# Shaping an antibody Fv against Clostridial hydrophobic W

The target is Clostridial hydrophobic W from Streptomycetaceae, possibly a single domain: MRKSPTMALAGALLALGSSLVGVGTARAAGSGQSGAGTAQAAANRVVCYEAHVAGIGWESAYSCNGAMAGTTGEGRAVEALRFVTVGMSGLCARAHVSTIGWQPWICVGDNATLEIGTTGQSLPIEAVEFQTQGGSVAANAHLSGYGWQGWVAGGRITVGTTGQNRSIEAIMVTP

The starting antibody Fv: VH: EVQLVESGGGLVQPKGSLKLSCAASGFTFSNTEMNWVRQAPGKGLEWVARIRNKPYGYVTYYADSVKDRFTISRDDSQSMLYLQMNNLKTEDTAMYYCVRSNKTYWGQGTSVTVSS VL: DIQMTQSPASLSASVGETVTITCRASGNLLNKVAWFQQKQGKSPQLLVYNANTLDDGVPSRFSGSGSGTQYSLKINSLQPEDFGSYYCQHSTKSSLTFGGGTKLEIK

This is the structural model for those sequences.
């Protein structure tokens, strides 16, 4: 059964995260359709991420605010993830990596890149734990042999499994 | 070594059609997203179209200036990228580059001139 | 959509000088910025990606920096082979956006 990973959700959330808003530079005159960044910087909470996917490497662009990073139906593990946040006071995360176990927590502020997992070693991420530094975060993961586990949300959350030899194949994260 | 070799450019009249090709080698073509980018004489770079690879559903995207006139496609078995250009206009005159995403690599380009 | 403004549009400098080229955007680029060099009559070549990571084989006199809406390419101790045009670029899943370019000429 084929899943529709491009279901409208990704498109709608991407509009909030980056560039759909703000044609033109109304900033110069203070009128009309300013750049998307100006409107979004005022109020929006944003989390963007990209996956290092087995056999592919790093994806070419970020997925933001609930859009899917990684693949489904391909049997391809996520091996590493990068995150950047805006308006969230940063983010903490750690990965449970096949054969290694849990990596240490890494915490960064907004606009800094947070990287977890490994590259070049063919080691899947099996679980990811997030901890916010204010507010909450939500995530969902597509697991090998299982499918989408379902959304979890809170100030400290885990997606994926440990001890089951089950890779994360795709992930969605939203503020 | 990575190579991207474009072909199929030339002189064509307005409202005509042309199909560009790009032969890829030196990397696993099916693992990459591909783009066409153009550069009018003496001007800057303008993105034209993108096609994602198979794990991402071969989804295509187009710049507004070429939407409904140009079609990007790929043949992973032959490591080929294509751009079908229809209803050509003089403003389509440019050097057309085949461009791999991540890590970015540019071909040498093929020249298209749309002129009466 | 994000607009990118690159400055200066042209720049004259001597071999051995240090120059800085700036790219400003209408929205946060989240460090997904690349820099390309295009020599006369040639295709562009990647210099920097993810704002500050040098591509393999690029001389260390090139460096990228910045965050948010402003990014820069710095070239220390210019060499004769560095003259040409430079472009910043941001990518999303759906598109690429380029700065207007900077032509770097020998003084």
């Amino acid at each position: 059964m084929r899943k529709s990973p491009t279901m409208a959700l990704a498109g709608a959330l991407l509009a909030l995260g980056s560039s759909l808003v703000g044609v033109g530079t109304a900033r110069a005159a203070g009128s009309g359709q300013s750049g998307a960044g100006t409107a979004q910087a005022a109020a929006n909470r944003v989390v963007c991420y990209e996956a290092h996917v087995a056999g592919i490497g790093w994806e070419s662009a970020y997925s933001c605010n609930g859009a899917m990073a990684g693949t489904t139906g391909e049997g391809r593990a996520v091996e590493a993830l990068r995150f950047v946040t805006v308006g969230m006071s940063g983010l903490c995360a750690r990965a449970h990596v096949s054969t290694i176990g849990w990596q240490p927590w890494i915490c960064v502020g907004d606009n800094a890149t947070l990287e977890i997992g490994t590259t070049g070693q063919s080691l899947p991420i099996e679980a990811v734990e997030f901890q916010t530094q204010g507010g909450s975060v939500a995530a969902n993961a597509h697991l090998s042999g299982y499918g989408w586990q379902g959304w979890v949300a809170g100030g400290r959350i885990t997606v994926g499994t440990t001890g089951q030899n089950r890779s994360i194949e795709a992930i969605m994260v939203t503020p | 070594e990575v190579q991207l070799v474009e072909s199929g450019g030339g002189l064509v009249q307005p409202k005509g059609s042309l199909k560009l090709s790009c032969a890829a080698s030196g990397f696993t073509f099916s693992n990459t997203e591909m783009n066409w980018v153009r550069q009018a004489p003496g001007k800057g770079l303008e993105w034209v179209a993108r096609i994602r690879n198979k794990p991402y559903g071969y989804v295509t995207y187009y710049a507004d200036s070429v939407k409904d006139r140009f079609t990007i496609s790929r043949d992973d078995s032959q490591s080929m990228l294509y751009l079908q250009m229809n209803n050509l206009k003089t403003e389509d005159t440019a050097m057309y580059y085949c461009v791999r995403s991540n890590k970015t690599y540019w071909g040498q380009g093929t020249s298209v001139t749309v002129s009466s | 959509d994000i607009q990118m403004t690159q400055s200066p549009a042209s720049l004259s400098a001597s071999v051995g000088e240090t120059v800085t080229i700036t790219c400003r955007a209408s929205g946060n680029l989240l460090n997904k910025v690349a820099w390309f060099q295009q020599k006369q009559g040639k295709s562009p070549q990647l210099l920097v990606y993810n704002a500050n990571t040098l591509d393999d084989g690029v001389p260390s006199r090139f460096s990228g920096s910045g965050s948010g809406t402003q990014y820069s390419l710095k070239i220390n101790s210019l060499q004769p082979e560095d003259f040409g045009s430079y472009y910043c670029q941001h990518s999303t899943k759906s598109s690429l956006t380029f700065g207007g370019g900077t032509k770097l000429e020998i003084k």

The site centres on target Gly55 to Tyr62, a stretch offering backbone hydrogen bonds, nonpolar Ile56, acidic Glu59 and the hydroxyl of Ser60. VH covers much of it, while VL reaches a hydrophobic patch of target Cys48, Tyr62 and Val84, along with Glu50 and Asn111.

Binder residues are marked VH or VL, and numbering is sequential along each chain. All structures and outcomes are computed predictions, so experiments might show otherwise.

## 1. VH N31G and VH P55G

How does predicted affinity change with these swaps?

Result: It falls sharply from the start. VH Asn31 hydrogen-bonds to the target's Gly55 backbone and rests on Ile56, while VH Pro55 lies against target Ile56 and Glu74. The candidate has no reliable pose. Two glycines probably remove packing and loosen the loops.

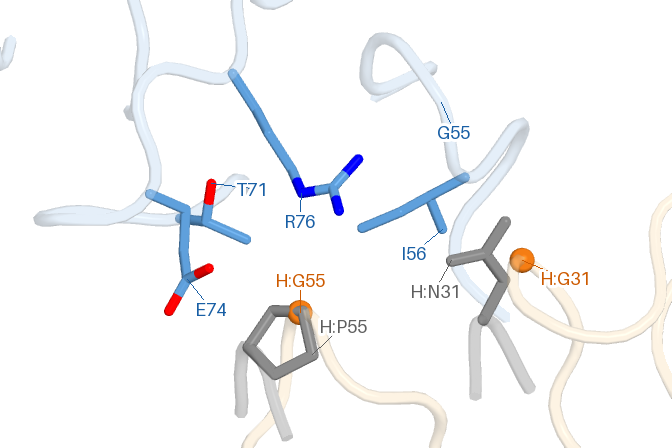
VH N31G and P55G near target Gly55, Ile56 and Glu74, with old side chains gray, new ones orange and target residues blue. Dashes in these pictures mark polar contacts in a single prediction; the description keeps to bonds found in a majority of the models.

## 2. VL N28Q and VL K32G

Would these swaps be expected to mature affinity?

Result: No, they erode predicted affinity severely. The pose shifts, and the longer VL Gln28 loses asparagine's hydrogen bond to target Asn111. VL Gly32 gives up lysine's salt bridge to target Glu50 and most of its contact with Tyr62. Either loss could matter.

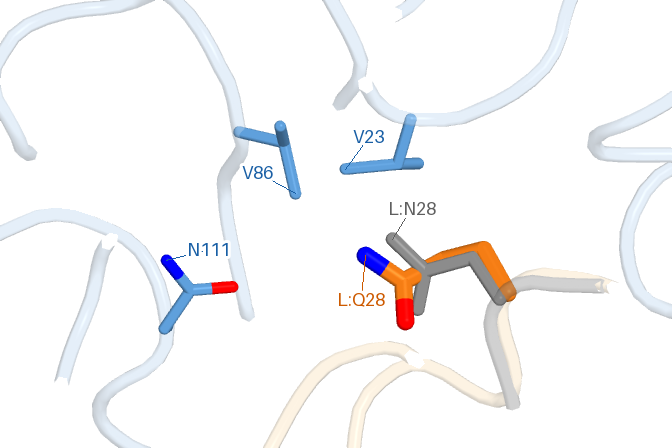
VL N28Q near target Val86 and Asn111, with the old binder overlaid on the new pose.

## 3. VH N31L and VH N102S

Is this candidate predicted to retain less affinity than the best design so far?

Result: Yes, far less. VH Leu31 lacks the amide that bonds to target Gly55 and only grazes that region. In the shifted pose, VH Ser102 keeps the bond to the target's Trp58 backbone but loses the Glu59 backbone bond and Ser60 packing. Asparagine seems better suited to this exposed backbone.

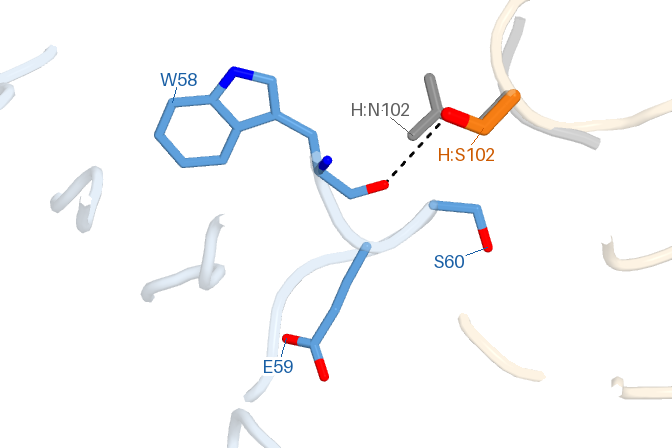
VH N102S beside target Trp58, Glu59 and Ser60.

## 4. VH Y56K and VH G57Q

What happens to predicted affinity with this pair?

Result: It drops steeply. VH Tyr56 hydrogen-bonds to target Glu59 and lies against Glu59 and Thr71. As the pose shifts, lysine instead forms a salt bridge with target Glu59 and bonds to the Gly70 backbone. VH position 57 makes no lasting contact either way. The charge pair may not repay the ring's packing, or the loop may need its glycine.

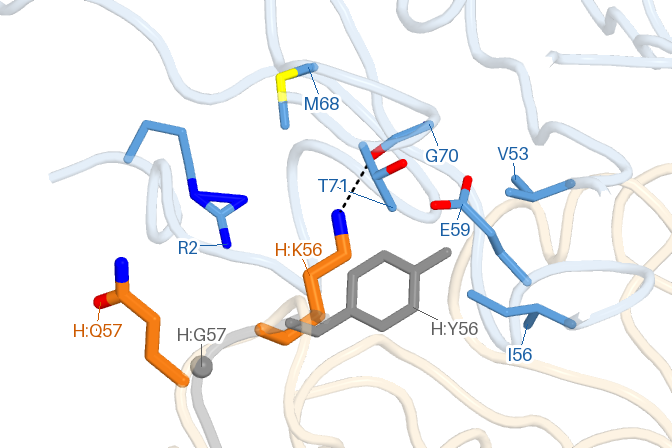
VH Y56K and G57Q near target Glu59, Gly70 and Thr71.

## 5. VH R50K and VL G27Y

Would this count as a predicted affinity-maturing change?

Result: No, modelled affinity erodes badly. VH Arg50 only brushes target Ser60, VL Gly27 has no stable contact, and the candidate cannot be placed with confidence. The contacts do not explain the drop.

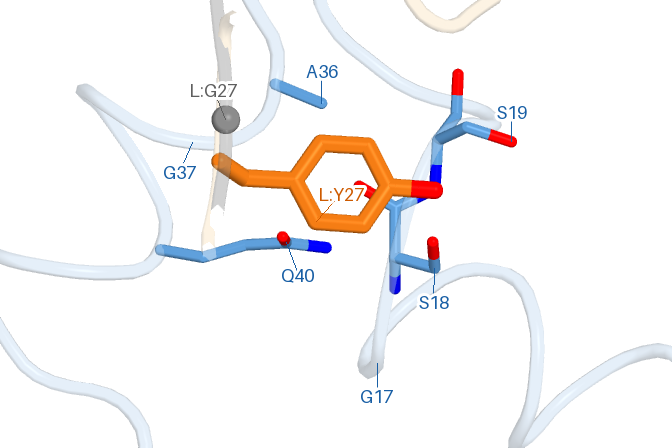
VL G27Y overlaid on the earlier pose, with target Ser18, Ser19 and Gln40.

## 6. VH S101N and VL L30I

Does this candidate retain less predicted affinity than the best design so far?

Result: No, it retains about the same. Despite a pose shift, VL Ile30 covers target Cys48, Tyr62 and Val84 as leucine does. VH Asn101 turns a faint contact with target Ser60 into packing, but VH Asn102 loses its own packing there, suggesting an even trade. The starting design stays.

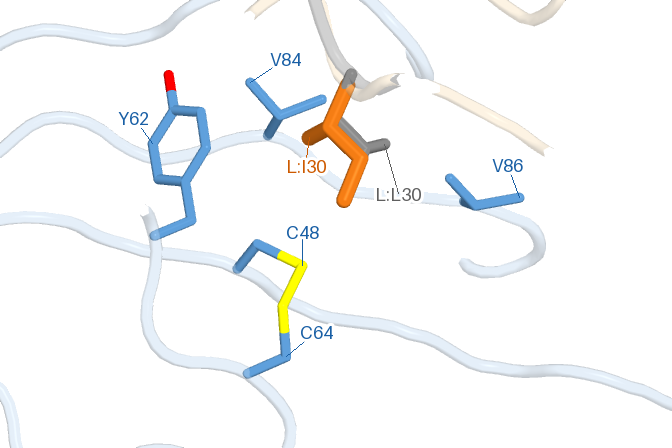
VL L30I against target Cys48, Tyr62 and Val84.

## 7. VH R50E and VL G27L

How does predicted affinity respond to these swaps?

Result: It falls a long way. Neither original residue makes much contact, and no dependable pose emerges to explain the loss. As in candidate 5, a bulkier residue replaces VL Gly27, which may distort its loop, but the VH charge reversal could also contribute.

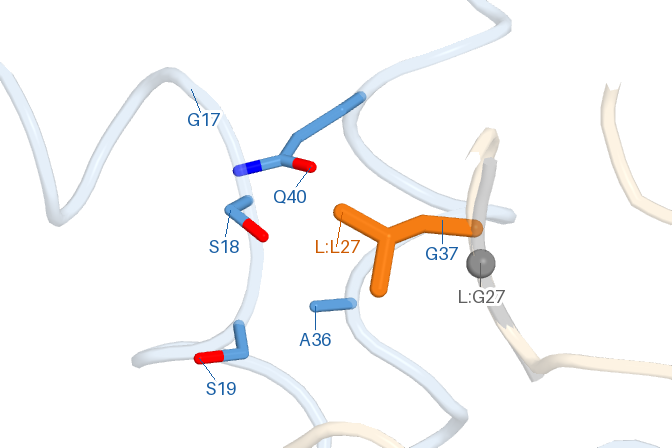
VL G27L overlaid on the earlier pose, with target Ser18, Ser19 and Gln40.

## 8. VL T92G and VL L96W

Would this pair be expected to mature affinity?

Result: Yes, predicted affinity improves, and both swaps carry forward. VL Thr92 just grazes target Ala61, whereas glycine makes a backbone-to-backbone hydrogen bond with target Tyr62, perhaps by allowing a closer approach. VL position 96 has no stable contact before or after, so any effect is probably indirect. The shifted pose also sheds hydrogen bonds from VH Glu33, VH Asn102 and VL Lys93 to target Ser60, Glu59 and Ser63, respectively.

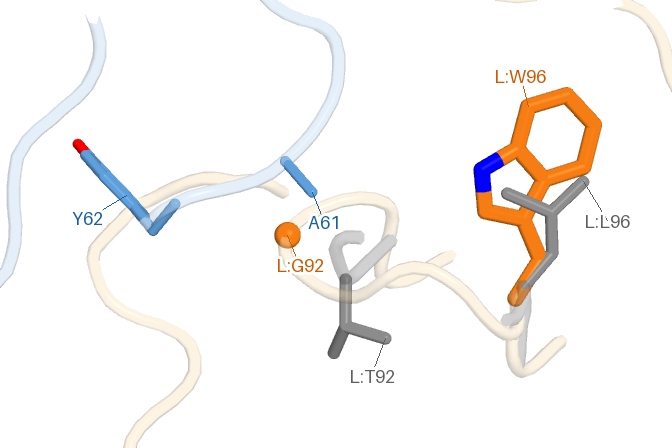
VL T92G and L96W with target Ala61 and Tyr62, the old binder overlaid on the new pose.

## 9. VH P55R and VL N31D

Is this candidate predicted to hold less affinity than the best design so far?

Result: Yes, much less. VH Pro55 fits against target Ile56 and Glu74, and VL Asn31 bonds to target Thr113 and the Asn111 backbone. The new pose is uncertain, but arginine may crowd proline's space, and aspartate cannot donate hydrogen bonds as asparagine does.

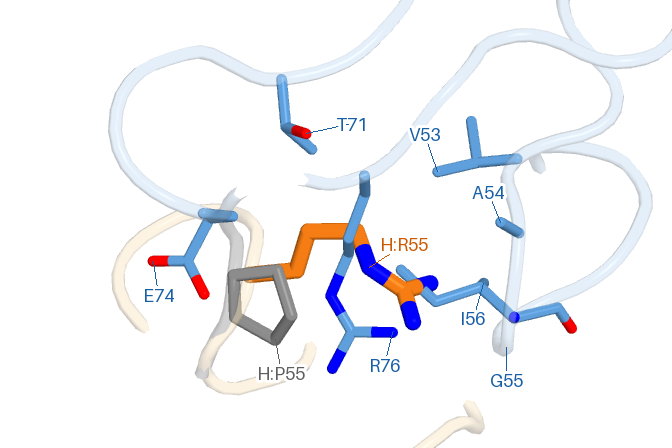
VH P55R overlaid on the earlier pose, near target Ile56, Glu74 and Arg76.

## 10. VH Y56F and VL G92A

What do these swaps do to predicted affinity?

Result: It falls sharply, and no trustworthy pose remains. VH Phe56 lacks the hydroxyl that bonds to target Glu59. VL Ala92 may disfavor the backbone shape that lets glycine bond to target Tyr62. Either small change could be responsible.

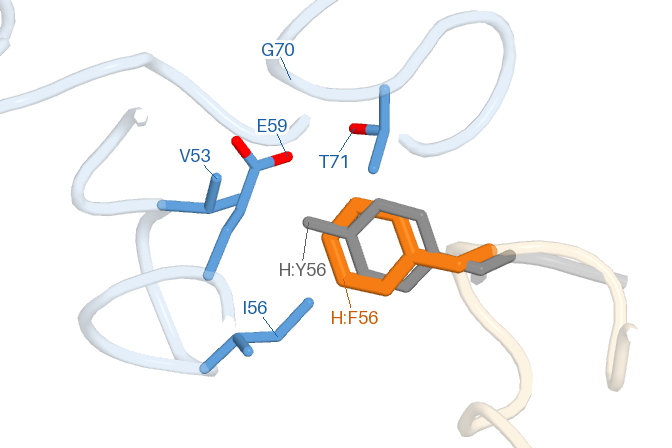
VH Y56F overlaid on the earlier pose, near target Glu59 and Thr71.

## 11. VH P55Q and VL K93P

Would these swaps be predicted to mature affinity?

Result: No, computed affinity erodes heavily, leaving the pose unresolved. Glutamine may not reproduce the compact fit of VH Pro55 against target Ile56 and Glu74. VL Lys93 now only skims target Ala61, but proline there could bend the loop.

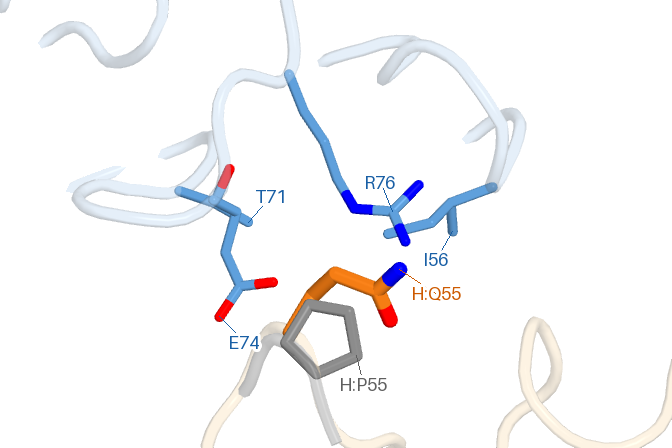
VH P55Q overlaid on the earlier pose, near target Ile56 and Glu74.

## 12. VH E33D and VL S94D

Does this candidate retain less predicted affinity than the best design so far?

Result: No, it holds more, and both swaps are kept. VH Glu33 hardly reaches target Ser60, while the shorter aspartate restores the hydrogen bond, plausibly by placing its carboxylate better. VL Asp94 loses serine's light contact with target Ala61, though it could help indirectly. The bond from VL Gly92 to target Tyr62 disappears, so it seems dispensable here.

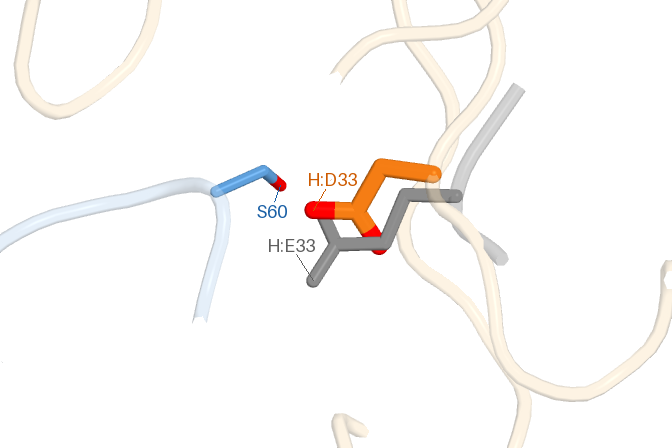
VH E33D beside target Ser60.

## 13. VH R50Y and VL T97Y

How does predicted affinity change with two new tyrosines?

Result: It rises, and both carry forward. VH Arg50 only brushes target Ser60 and Ala61, whereas tyrosine hydrogen-bonds to that serine. Its rigid ring may position a hydroxyl where the earlier lysine and glutamate cannot bond well. VL position 97 has no steady contact before or after, but its contribution cannot be separated.

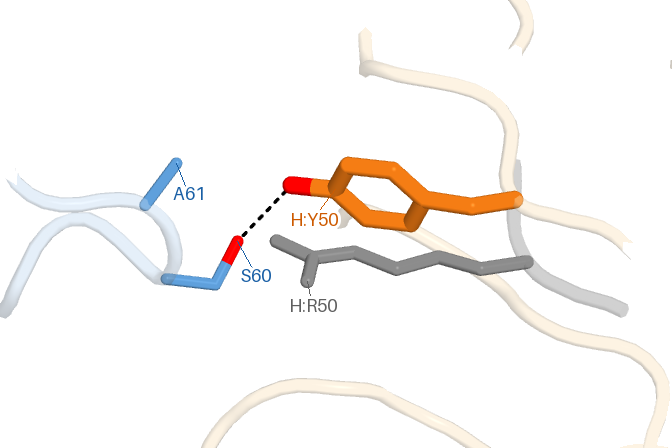
VH R50Y beside target Ser60 and Ala61.

## 14. VL L30W and VL S91Q

Would this count as a predicted affinity-maturing change?

Result: No, predicted affinity stays roughly flat, and neither swap is kept. VL Trp30 extends leucine's coverage to target Val46 and Val86, while VL position 91 still only grazes target Ser60 and Tyr62. The pose shifts, and VL His90 gains a hydrogen bond and packing with target Tyr62. The added contacts bring no evident benefit.

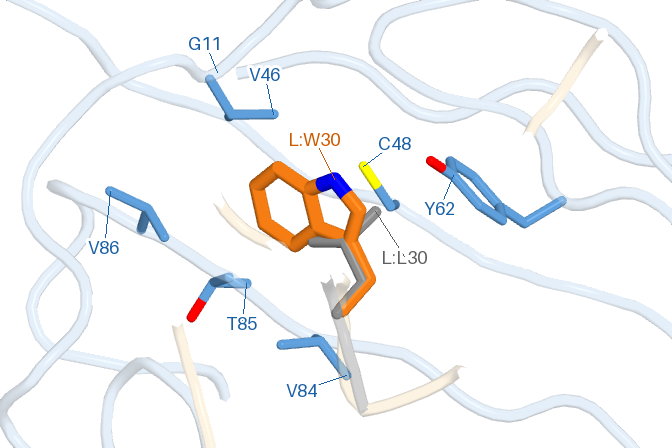
VL L30W near target Val46, Cys48, Tyr62, Val84 and Val86, with the old binder overlaid on the new pose.

## 15. VL N28Y and VL H90F

Is this candidate predicted to retain less affinity than the best design so far?

Result: Yes, far less. VL Tyr28 trades the hydrogen bond to target Asn111 for packing against it and Val86, and VL Phe90 presses on target Tyr62, which histidine only skims. In the shifted pose, VL Lys32 gains a bond to the target's Glu59 backbone, but VL Asn31 loses its bond to the target's Asn111 backbone. As in candidate 2, losing polar contact there appears costly.

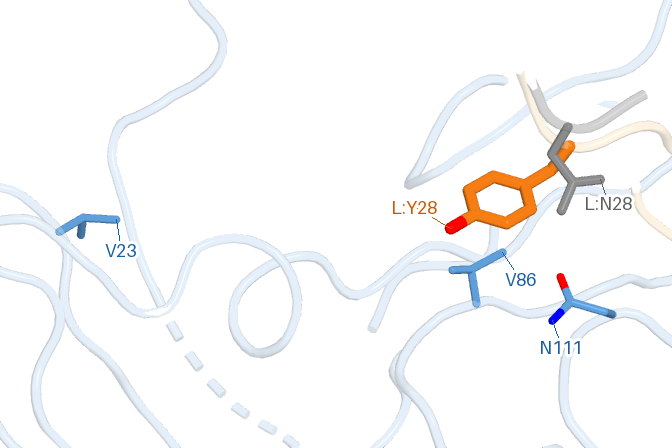
VL N28Y near target Val86 and Asn111.

## What the predictions favor

Candidate 13 is the best overall, with predicted affinity far above the start and a confidently modelled interface. It carries VH E33D and R50Y, plus VL T92G, S94D, L96W and T97Y.

Its sequence: VH: EVQLVESGGGLVQPKGSLKLSCAASGFTFSNTDMNWVRQAPGKGLEWVAYIRNKPYGYVTYYADSVKDRFTISRDDSQSMLYLQMNNLKTEDTAMYYCVRSNKTYWGQGTSVTVSS VL: DIQMTQSPASLSASVGETVTITCRASGNLLNKVAWFQQKQGKSPQLLVYNANTLDDGVPSRFSGSGSGTQYSLKINSLQPEDFGSYYCQHSGKDSWYFGGGTKLEIK

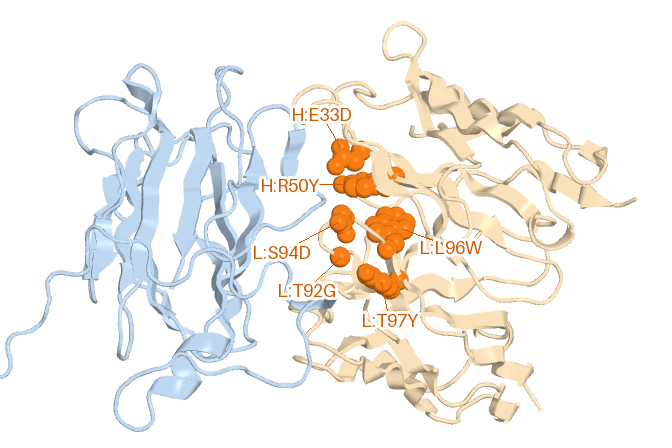
The final complex, with the target pale blue, the binder pale orange and side chains that differ from the start as orange spheres.

Because every swap comes paired, preferences at single positions are inferences. The predictions favor well-placed hydrogen-bonding side chains: VH Asp33 and VH Tyr50 at target Ser60, and VH Tyr56 at target Glu59. Asparagines suit VH 31 and 102, facing the target's Gly55 and Trp58 backbones, and VL 28 and 31, facing target Asn111.

They also favor compact VH Pro55 against target Ile56, positive VL Lys32 opposite target Glu50, and a hydrophobic VL residue 30 on target Cys48, Tyr62 and Val84, where leucine appears sufficient. They argue against replacing VH Pro55, adding side chains at VL Gly27 or VL Gly92, and trading established hydrogen bonds for bulk.